# Fitting a minibinder to a bacterial thioesterase

A tryptophan on one of the target's helices offers a broad aromatic ring and a hydrogen-bond donor in a site otherwise rich in charged side chains. The target is a thioesterase from Pseudomonadota, and the binder is an 82-residue miniprotein that meets it mainly with β-strands.

Target sequence: MTPFEGHDGTYSAPVTLADRKVPAEWIDYNGHMNVAYYIMAIDQALDQFLEDELGIGEAHAARVRQGPYALQSHVQFLGELLEGASFSVSVRLIDCDAKRMHVFLELHSDGSLAATCEQMLMNVDLETRRSTPYPDWAQSRMAVMLEAHSTLERPAQLGAAIGIRRKV

Starting binder: MPLEEARRELFRLLKEMGLDAGRIVEQVIDFKNGETLFVVYDVYDKDDRLIGVFVFKFVNGELAAIRYEDENVFRILYRKEN

Predicted starting complex, target first:
């Protein structure tokens, strides 16, 4: 074990989590990955990101009784995944303030974008159920991440509205 | 075994980082029936002021990450390669 590998500098843009494979249990009767498991895989990636990159995930919630509350979520399903397909999820920070994070996640498989999730998160005191600022150390890390991620080209799906597009 | 490993590594880290610890509070947090285990240390100095927090993350019994935070700093001290 090499405990001196620190991460107190900047971030990859975007932050990409390790590859996973689609298990048989996620396949529906149509032979494709069930949409609920896209959302579950994205949510798991978000939890891992909050814990591992910002320290405001599961351990933080248990220690100080603060956790994320999803205010809005918008998911687009853009490609099918089959059993055994490799996929990865990336996370980027779009914006933040003392109490909120605006994040955008992409699920990729075999070089193709298969899903996106745009989410607004609020930091909530789990005892009072009221919003509360993130710790100062977390806000400092978010600022570093935001700077690193501000260089990324805006995703086409960001801010997209649900609707039927009609041509004149 | 995760607890024994975490305690050994905490002591080593405190020495290497030059932290003069007084009281240490250990909290064990078990998620998903032992799939993910966190061992969290609140470390106080000899004047009982919080120095910082160490978080050890174990996945399926194997150490996956060590992180440290204090009032202004967050650092990843170890991350298992993917």
């Amino acid at each position: 074990m090499t405990p001196f590998e620190g991460h107190d500098g900047t971030y990859s843009a975007p932050v990409t989590l390790a590859d996973r494979k689609v298990p048989a249990e996620w396949i529906d009767y149509n032979g494709h990955m069930n949409v609920a498991y896209y959302i579950m895989a994205i949510d798991q990636a978000l939890d891992q990101f909050l814990e591992d990159e910002l320290g405001i995930g599961e351990a933080h919630a248990a220690r100080v009784r603060q956790g994320p509350y999803a205010l809005q979520s918008h998911v687009q399903f853009l490609g099918e995944l089959l059993e055994g397909a490799s996929f990865s999820v990336s996370v980027r920070l779009i914006d933040c303030d003392a109490k909120r994070m605006h994040v955008f996640l992409e699920l990729h498989s075999d070089g193709s974008l298969a899903a996106t999730c745009e989410q607004m998160l609020m930091n909530v005191d789990l005892e009072t159920r009221r919003s509360t600022p993130y710790p100062d150390w977390a806000q400092s890390r978010m600022a570093v991440m935001l700077e690193a991620h501000s260089t990324l080209e805006r995703p086409a799906q960001l801010g997209a509205a649900i609707g039927i597009r009609r041509k004149v | 075994m995760p607890l024994e490993e975490a305690r050994r590594e905490l002591f080593r880290l405190l020495k290497e980082m030059g932290l003069d610890a007084g009281r240490i509070v250990e909290q064990v947090i078990d998620f998903k029936n032992g799939e993910t285990l966190f061992v969290v240390y609140d470390v106080y100095d000899k004047d009982d002021r919080l120095i910082g927090v160490f978080v050890f993350k174990f996945v399926n019994g194997e150490l996956a990450a060590i992180r440290y935070e204090d009032e202004n700093v967050f650092r990843i001290l170890y991350r298992k390669e993917n």

All structures and binding effects here are computed predictions, and none should be taken as an experimental result. Substitutions are always in the binder, and each design is made from and compared with the running best, initially the starting binder.

## 1. p.Phe38Leu/p.Lys57Glu

Together, p.Phe38Leu/p.Lys57Glu are predicted to be severely damaging. In the starting binder, Phe38 on strand 2 lies against target Glu51, Glu58 and Ala59, while Lys57 on strand 3 forms a salt bridge with target Asp52. The variant cannot be placed reliably on the target. Leucine covers less surface than the ring, and glutamate would put a negative charge beside an aspartate, so either could be responsible.

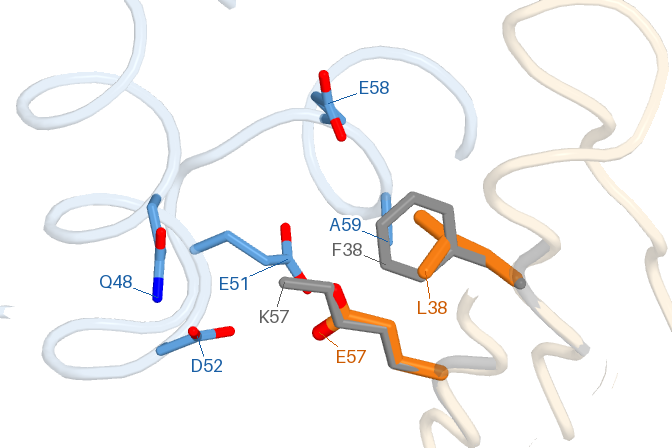
Binder p.Phe38Leu/p.Lys57Glu laid onto the earlier pose, with old side chains in gray, new ones in orange, and target Gln48, Glu51, Asp52, Glu58 and Ala59 in blue. The close-ups each come from a single predicted structure, whose polar contacts are dashed; a bond that most other predictions lack is treated as absent in the text.

## 2. p.Gln27Phe/p.Leu63Phe

With p.Gln27Phe/p.Leu63Phe, computed binding goes down sharply. Binder Gln27 on strand 1 only grazes target Ala62 and Arg63, and binder Leu63 on strand 4 rests on target Met1. With phenylalanine at both positions, no dependable binding arrangement emerges. One of the bulky rings may not fit, but the pair does not reveal which.

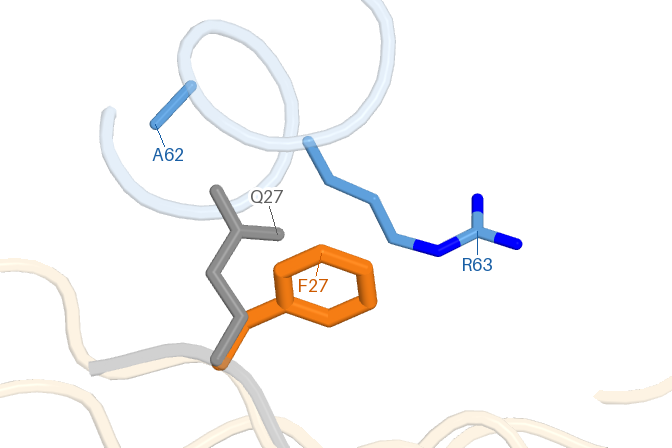
Binder p.Gln27Phe on the earlier pose, near target Ala62 and Arg63.

## 3. p.Ile29Tyr

The substitution p.Ile29Tyr is predicted to be strongly advantageous. On binder strand 1, isoleucine touches only target Ala62, whereas tyrosine keeps that contact and also reaches target Arg63. An aromatic ring suits arginine because it can lie along the aliphatic stem or face the positive guanidinium group, which plausibly explains the gain. This design becomes the running best.

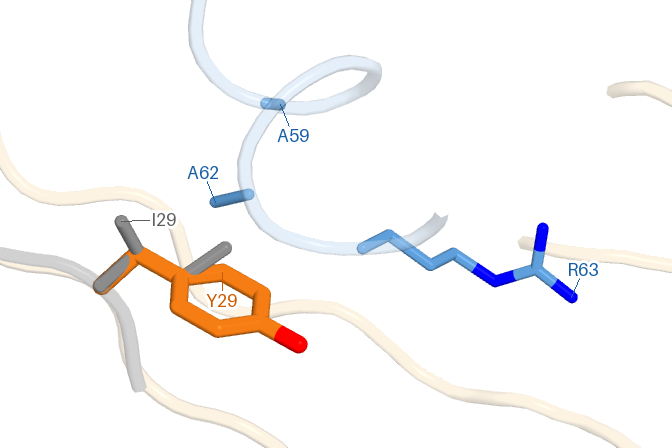
Binder p.Ile29Tyr with target Ala59, Ala62 and Arg63.

## 4. p.Lys57Gln/p.Asp70Glu

Computed binding goes down steeply with p.Lys57Gln/p.Asp70Glu. Neutral glutamine cannot maintain binder Lys57's salt bridge to target Asp52, and binder Asp70 is a loop residue that merely brushes target Trp137. The variant's position on the target is uncertain. Losing the salt bridge is a reasonable suspect here and in design 1, although Lys57 never changes alone.

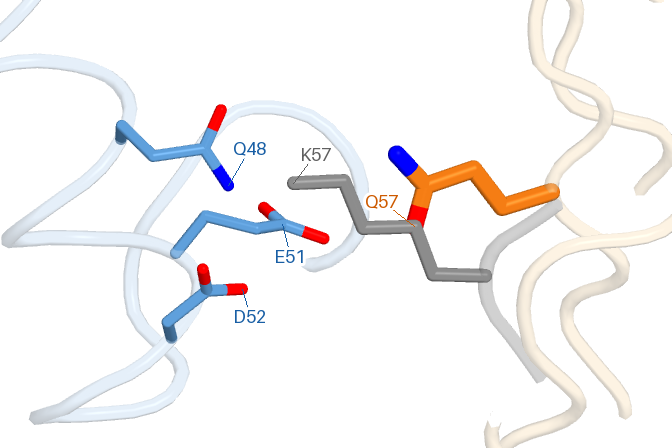
Binder p.Lys57Gln with target Gln48, Glu51 and Asp52.

## 5. p.Val73Thr/p.Phe74Met

For p.Val73Thr/p.Phe74Met, computed binding goes up. Binder Phe74 on strand 5 contacts target Glu53, Leu54, Gly55, Trp137 and Arg141, and methionine retains Leu54, Trp137 and Arg141. In the adjoining binder loop, Val73 skims target Trp137, while threonine also lightly touches target Ser140 and Arg141.

Flexible methionine may settle more comfortably against the leucine and tryptophan, and threonine's hydroxyl may suit the polar rim. Neither can be credited separately, and both join Tyr29 in the running best.

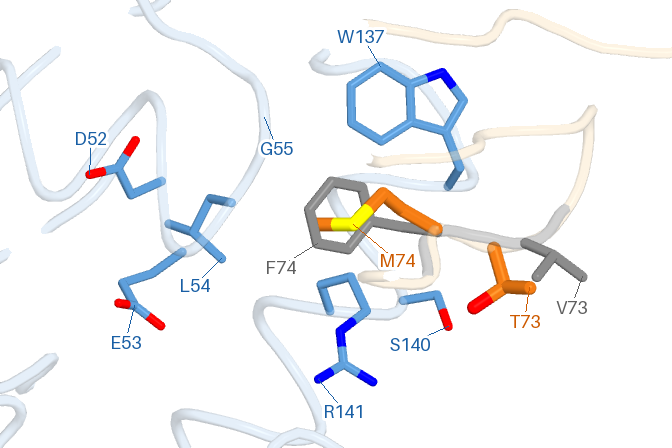
Binder p.Val73Thr/p.Phe74Met with target residues including Leu54, Trp137, Ser140 and Arg141.

## 6. p.Phe38Tyr

The change p.Phe38Tyr is predicted to be tolerated, leaving binding about the same. The ring still covers target Glu51, Glu58 and Ala59, and tyrosine adds a hydrogen bond to Glu58. Elsewhere, binder Glu71 gains a backbone hydrogen bond with target Trp137 but comes close to the like charge of target Asp136. These effects may cancel, and a hydrogen bond that replaces one to water often adds little. The running best keeps Phe38.

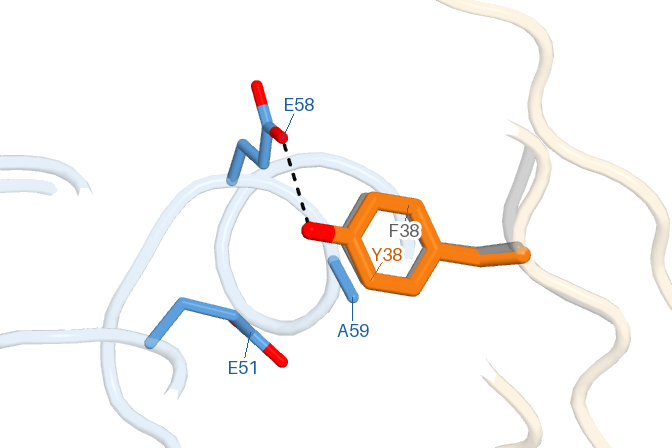
Binder p.Phe38Tyr with target Glu51, Glu58 and Ala59.

## 7. p.Glu69His

On its own, p.Glu69His is predicted to be highly damaging. In the running best, Glu69 on binder strand 4 lies against target Trp137 and hydrogen-bonds to it. With histidine, the complex has no well-defined arrangement. A carboxylate is a good acceptor for tryptophan's ring NH, and the shorter, largely neutral histidine probably cannot reproduce that fit.

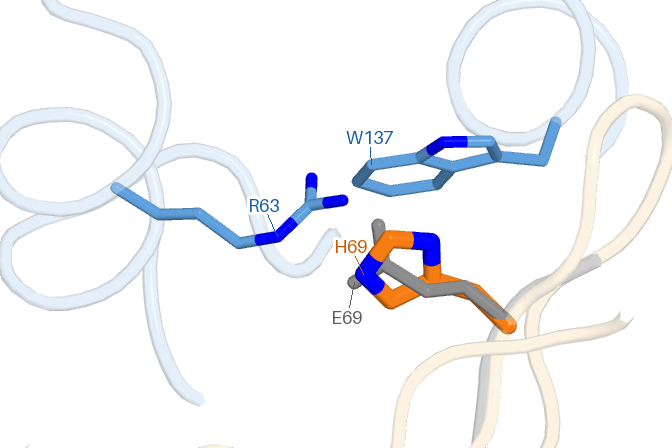
Binder p.Glu69His on the earlier pose, near target Arg63 and Trp137.

## 8. p.Tyr29Ile

Under p.Tyr29Ile, computed binding goes down by a wide margin. Restoring the original isoleucine preserves contact with target Ala62 but gives up target Arg63. This mirrors design 3 and shows that the predicted benefit of tyrosine persists with binder Thr73 and Met74 present.

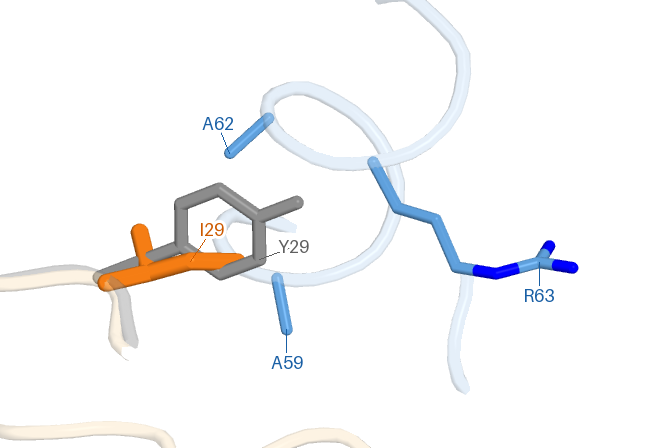
Binder p.Tyr29Ile with target Ala59, Ala62 and Arg63.

## 9. p.Tyr29Ile/p.Glu69His

The combination p.Tyr29Ile/p.Glu69His is predicted to be very damaging. It removes both the ring against target Ala62 and Arg63 and the glutamate bonded to target Trp137, and no reliable placement remains. Each substitution is unfavorable alone, and neither rescues the other.

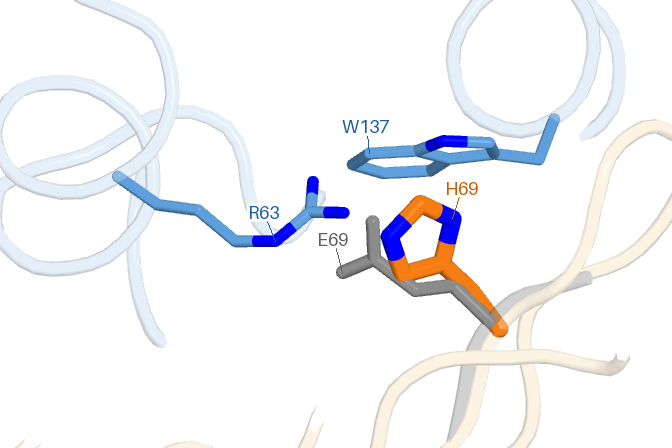
Binder p.Glu69His from the paired substitution, laid onto the earlier pose near target Arg63 and Trp137.

## 10. p.Ala65Leu/p.Glu81Lys

With p.Ala65Leu/p.Glu81Lys, computed binding is essentially unchanged. Ala65 on binder strand 4 has no lasting target contact, while the longer leucine reaches target Asp52. Meanwhile, binder Arg79 loses its hydrogen bond to the backbone of that same aspartate, so one interaction may simply be traded for another. Binder loop position 81 makes no persistent contact as either residue. Neither substitution is carried forward.

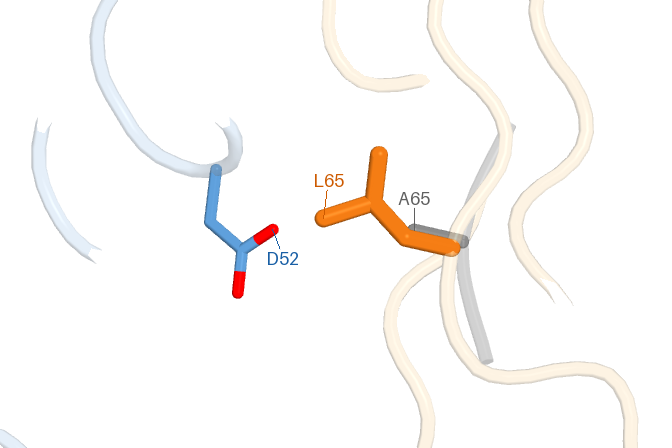
Binder p.Ala65Leu beside target Asp52.

## 11. p.Phe31Leu

Computed binding goes down markedly with p.Phe31Leu. Phe31 on binder strand 1 rests against target Glu58, which leucine only grazes. Although glutamate ends in a charge, its methylene groups offer a nonpolar surface. Leucine apparently lacks the reach or breadth to cover it.

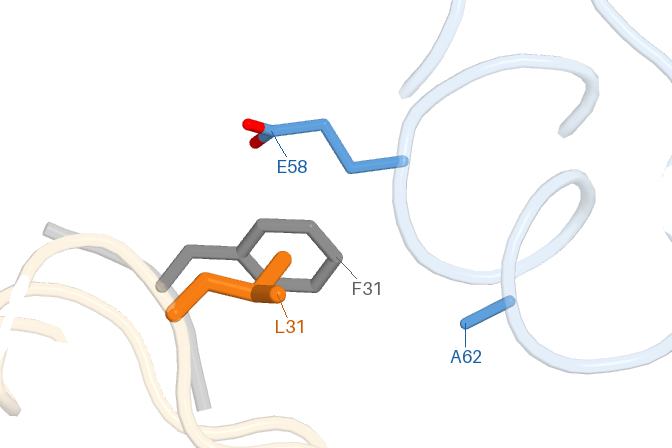
Binder p.Phe31Leu with target Glu58 and Ala62.

## 12. p.Leu19Ile/p.Glu69His

The pair p.Leu19Ile/p.Glu69His is predicted to be severely damaging. Binder Leu19 sits in a loop without sustained target contact, whereas binder Glu69 engages target Trp137. The variant finds no convincing position on the target. Since His69 alone has this effect, the design says little about Ile19.

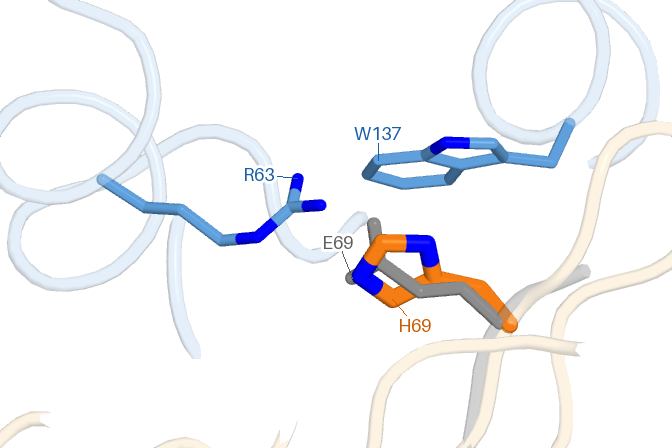
Binder p.Glu69His from this pair, laid onto the earlier pose near target Arg63 and Trp137.

## 13. p.Gln27Glu/p.Glu69Ile

For p.Gln27Glu/p.Glu69Ile, computed binding goes down drastically. Binder Gln27 only brushes target Arg63, and isoleucine at 69 has no side-chain acceptor to replace glutamate's bond with target Trp137. How this variant would sit is unresolved. The result fits a need for Glu69, though a contribution from Glu27 cannot be excluded.

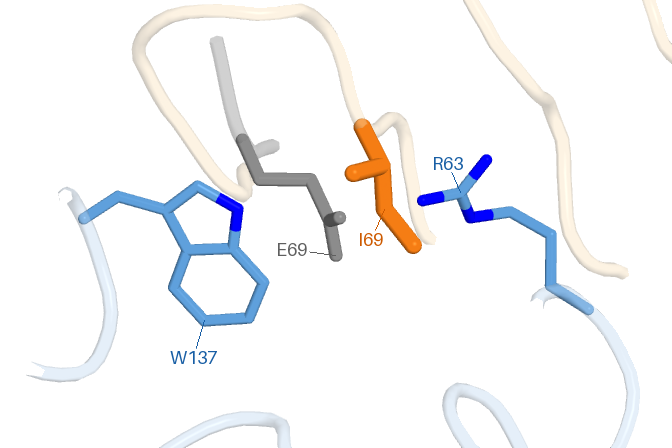
Binder p.Glu69Ile near target Arg63 and Trp137.

## 14. p.Tyr29Arg

The substitution p.Tyr29Arg is predicted to be damaging. Arginine keeps tyrosine's contact with target Ala62 but loses the one with target Arg63. Like charges may keep the two arginines apart. Yet neutral isoleucine also misses Arg63 and has a larger predicted cost, so the missing ring is the more general explanation.

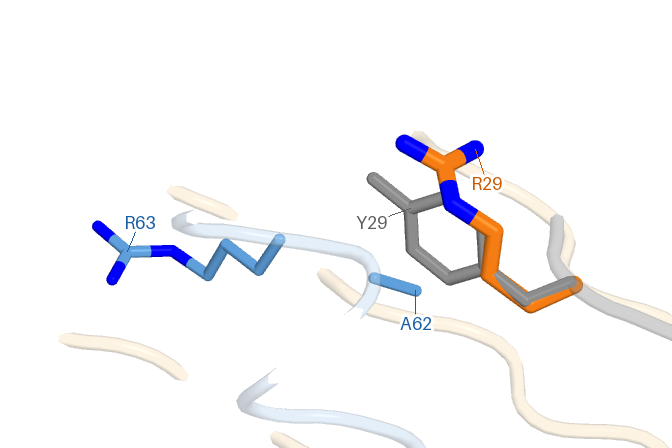
Binder p.Tyr29Arg with target Ala62 and Arg63.

## 15. p.Leu77Asn

With p.Leu77Asn, computed binding goes down heavily. Leu77 on binder strand 5 shares a backbone hydrogen bond with target Phe4 in the starting complex, but has no stable target contact in the running best. The asparagine variant nevertheless cannot be positioned with confidence, which the contacts do not explain. Perhaps leucine supports the binder's own fold, since asparagine is polar and less suited to a β-strand.

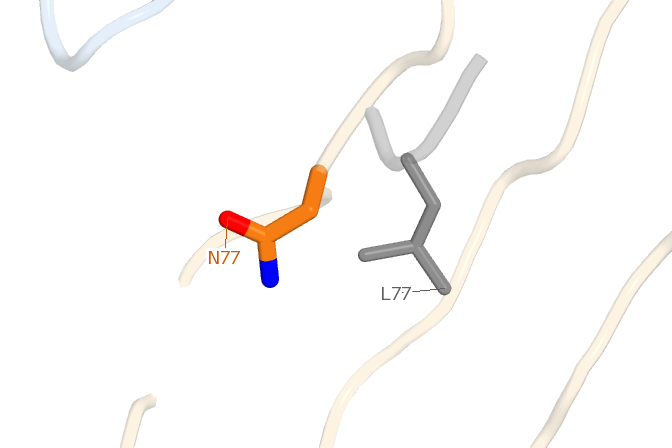
Binder p.Leu77Asn on the earlier pose, with no target residue close enough to be drawn.

## 16. p.Phe38Met

The change p.Phe38Met is predicted to be strongly damaging. Methionine keeps phenylalanine's contacts with target Glu51 and Ala59 but loses target Glu58. Binder Tyr29 also comes away from target Arg63, suggesting that the ring at 38 helps seat neighboring parts of the sheet. Given that tyrosine is tolerated here, aromatic shape seems to matter more than hydrophobicity alone.

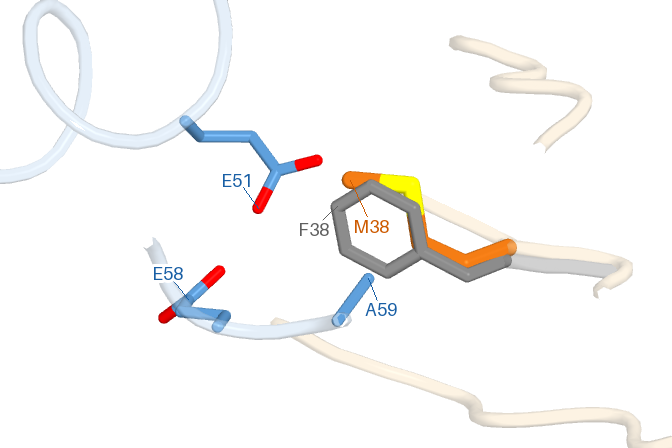
Binder p.Phe38Met with target Glu51, Glu58 and Ala59.

## 17. p.Tyr29Lys

Computed binding goes down with p.Tyr29Lys. Like arginine, lysine touches target Ala62 and gives up tyrosine's contact with target Arg63. A long, positively charged chain again appears to be a poor substitute for the ring.

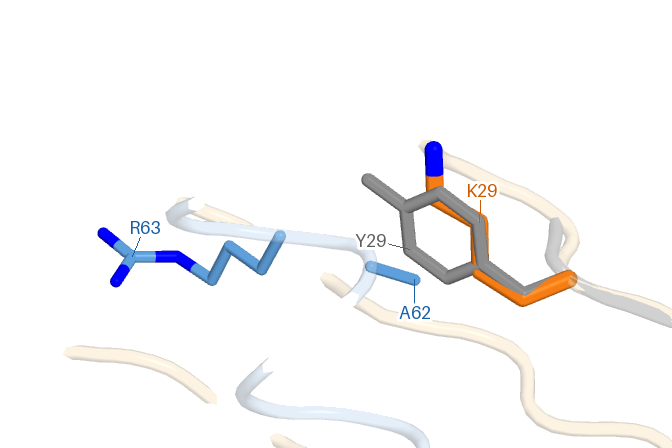
Binder p.Tyr29Lys with target Ala62 and Arg63.

## 18. p.Phe38Leu/p.Glu71Asp

Jointly, p.Phe38Leu/p.Glu71Asp are predicted to be highly damaging. Leucine replaces the ring over target Glu51, Glu58 and Ala59, while aspartate shortens a binder loop residue that lightly touches target Asp136 and Trp137. No trustworthy arrangement of the complex results. Design 16 makes the lost ring the likelier cause, although Leu38 is never tested alone.

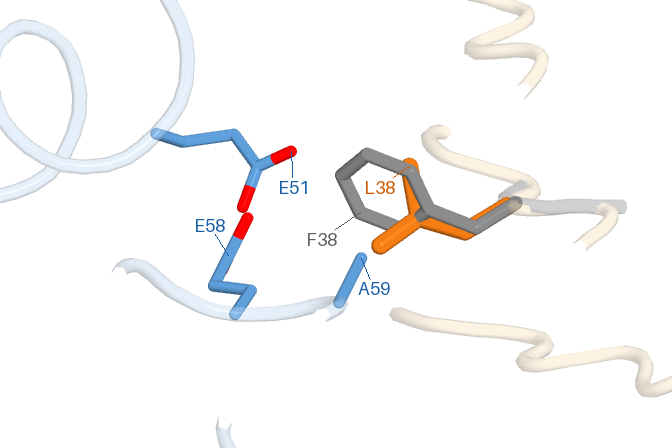
Binder p.Phe38Leu on the earlier pose, with target Glu51, Glu58 and Ala59.

## What this target wants from a binder

The best overall is design 5, which carries p.Ile29Tyr/p.Val73Thr/p.Phe74Met. Its predicted binding is far better than that of the starting binder, and its interface is modelled with confidence.

Final binder: MPLEEARRELFRLLKEMGLDAGRIVEQVYDFKNGETLFVVYDVYDKDDRLIGVFVFKFVNGELAAIRYEDENTMRILYRKEN

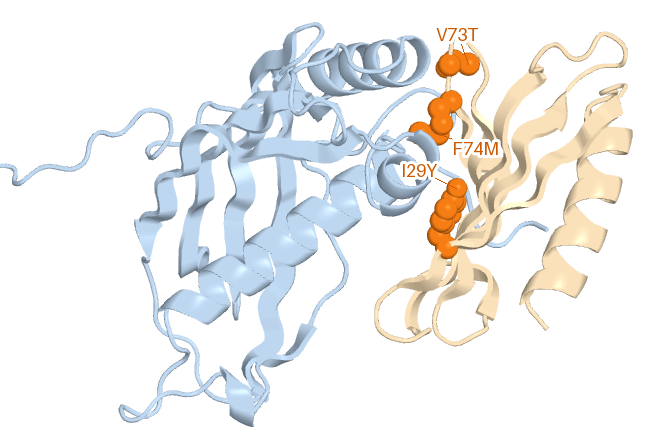
The final complex, with the target in pale blue, the binder in pale orange, and side chains that differ from the start as orange spheres.

The predictions favor aromatic rings on the binder's first two strands: Tyr29 against target Ala62 and Arg63, Phe31 against target Glu58, and phenylalanine or tyrosine at 38 over target Glu51, Glu58 and Ala59. Around target Trp137, they favor a hydrogen-bonding glutamate at binder position 69 and, as a pair, Thr73 with Met74.

Complementary charges surround these contacts. Binder Lys57, Arg67 and Arg79 pair with target Asp52, Glu51 and Glu53, respectively, and binder Asp42 pairs with target Arg63. Binder Val53 also rests on that arginine, while Ile66, Ile76 and Tyr78 cover the target's N-terminal segment. Keeping these is prudent, though none is tested individually.

The predictions argue against nonaromatic side chains at binder positions 29, 31 and 38, against replacing Glu69 and, less certainly, against removing the positive charge at 57. They also disfavor asparagine at 77, where a residue with no steady hold on the target still matters to computed binding.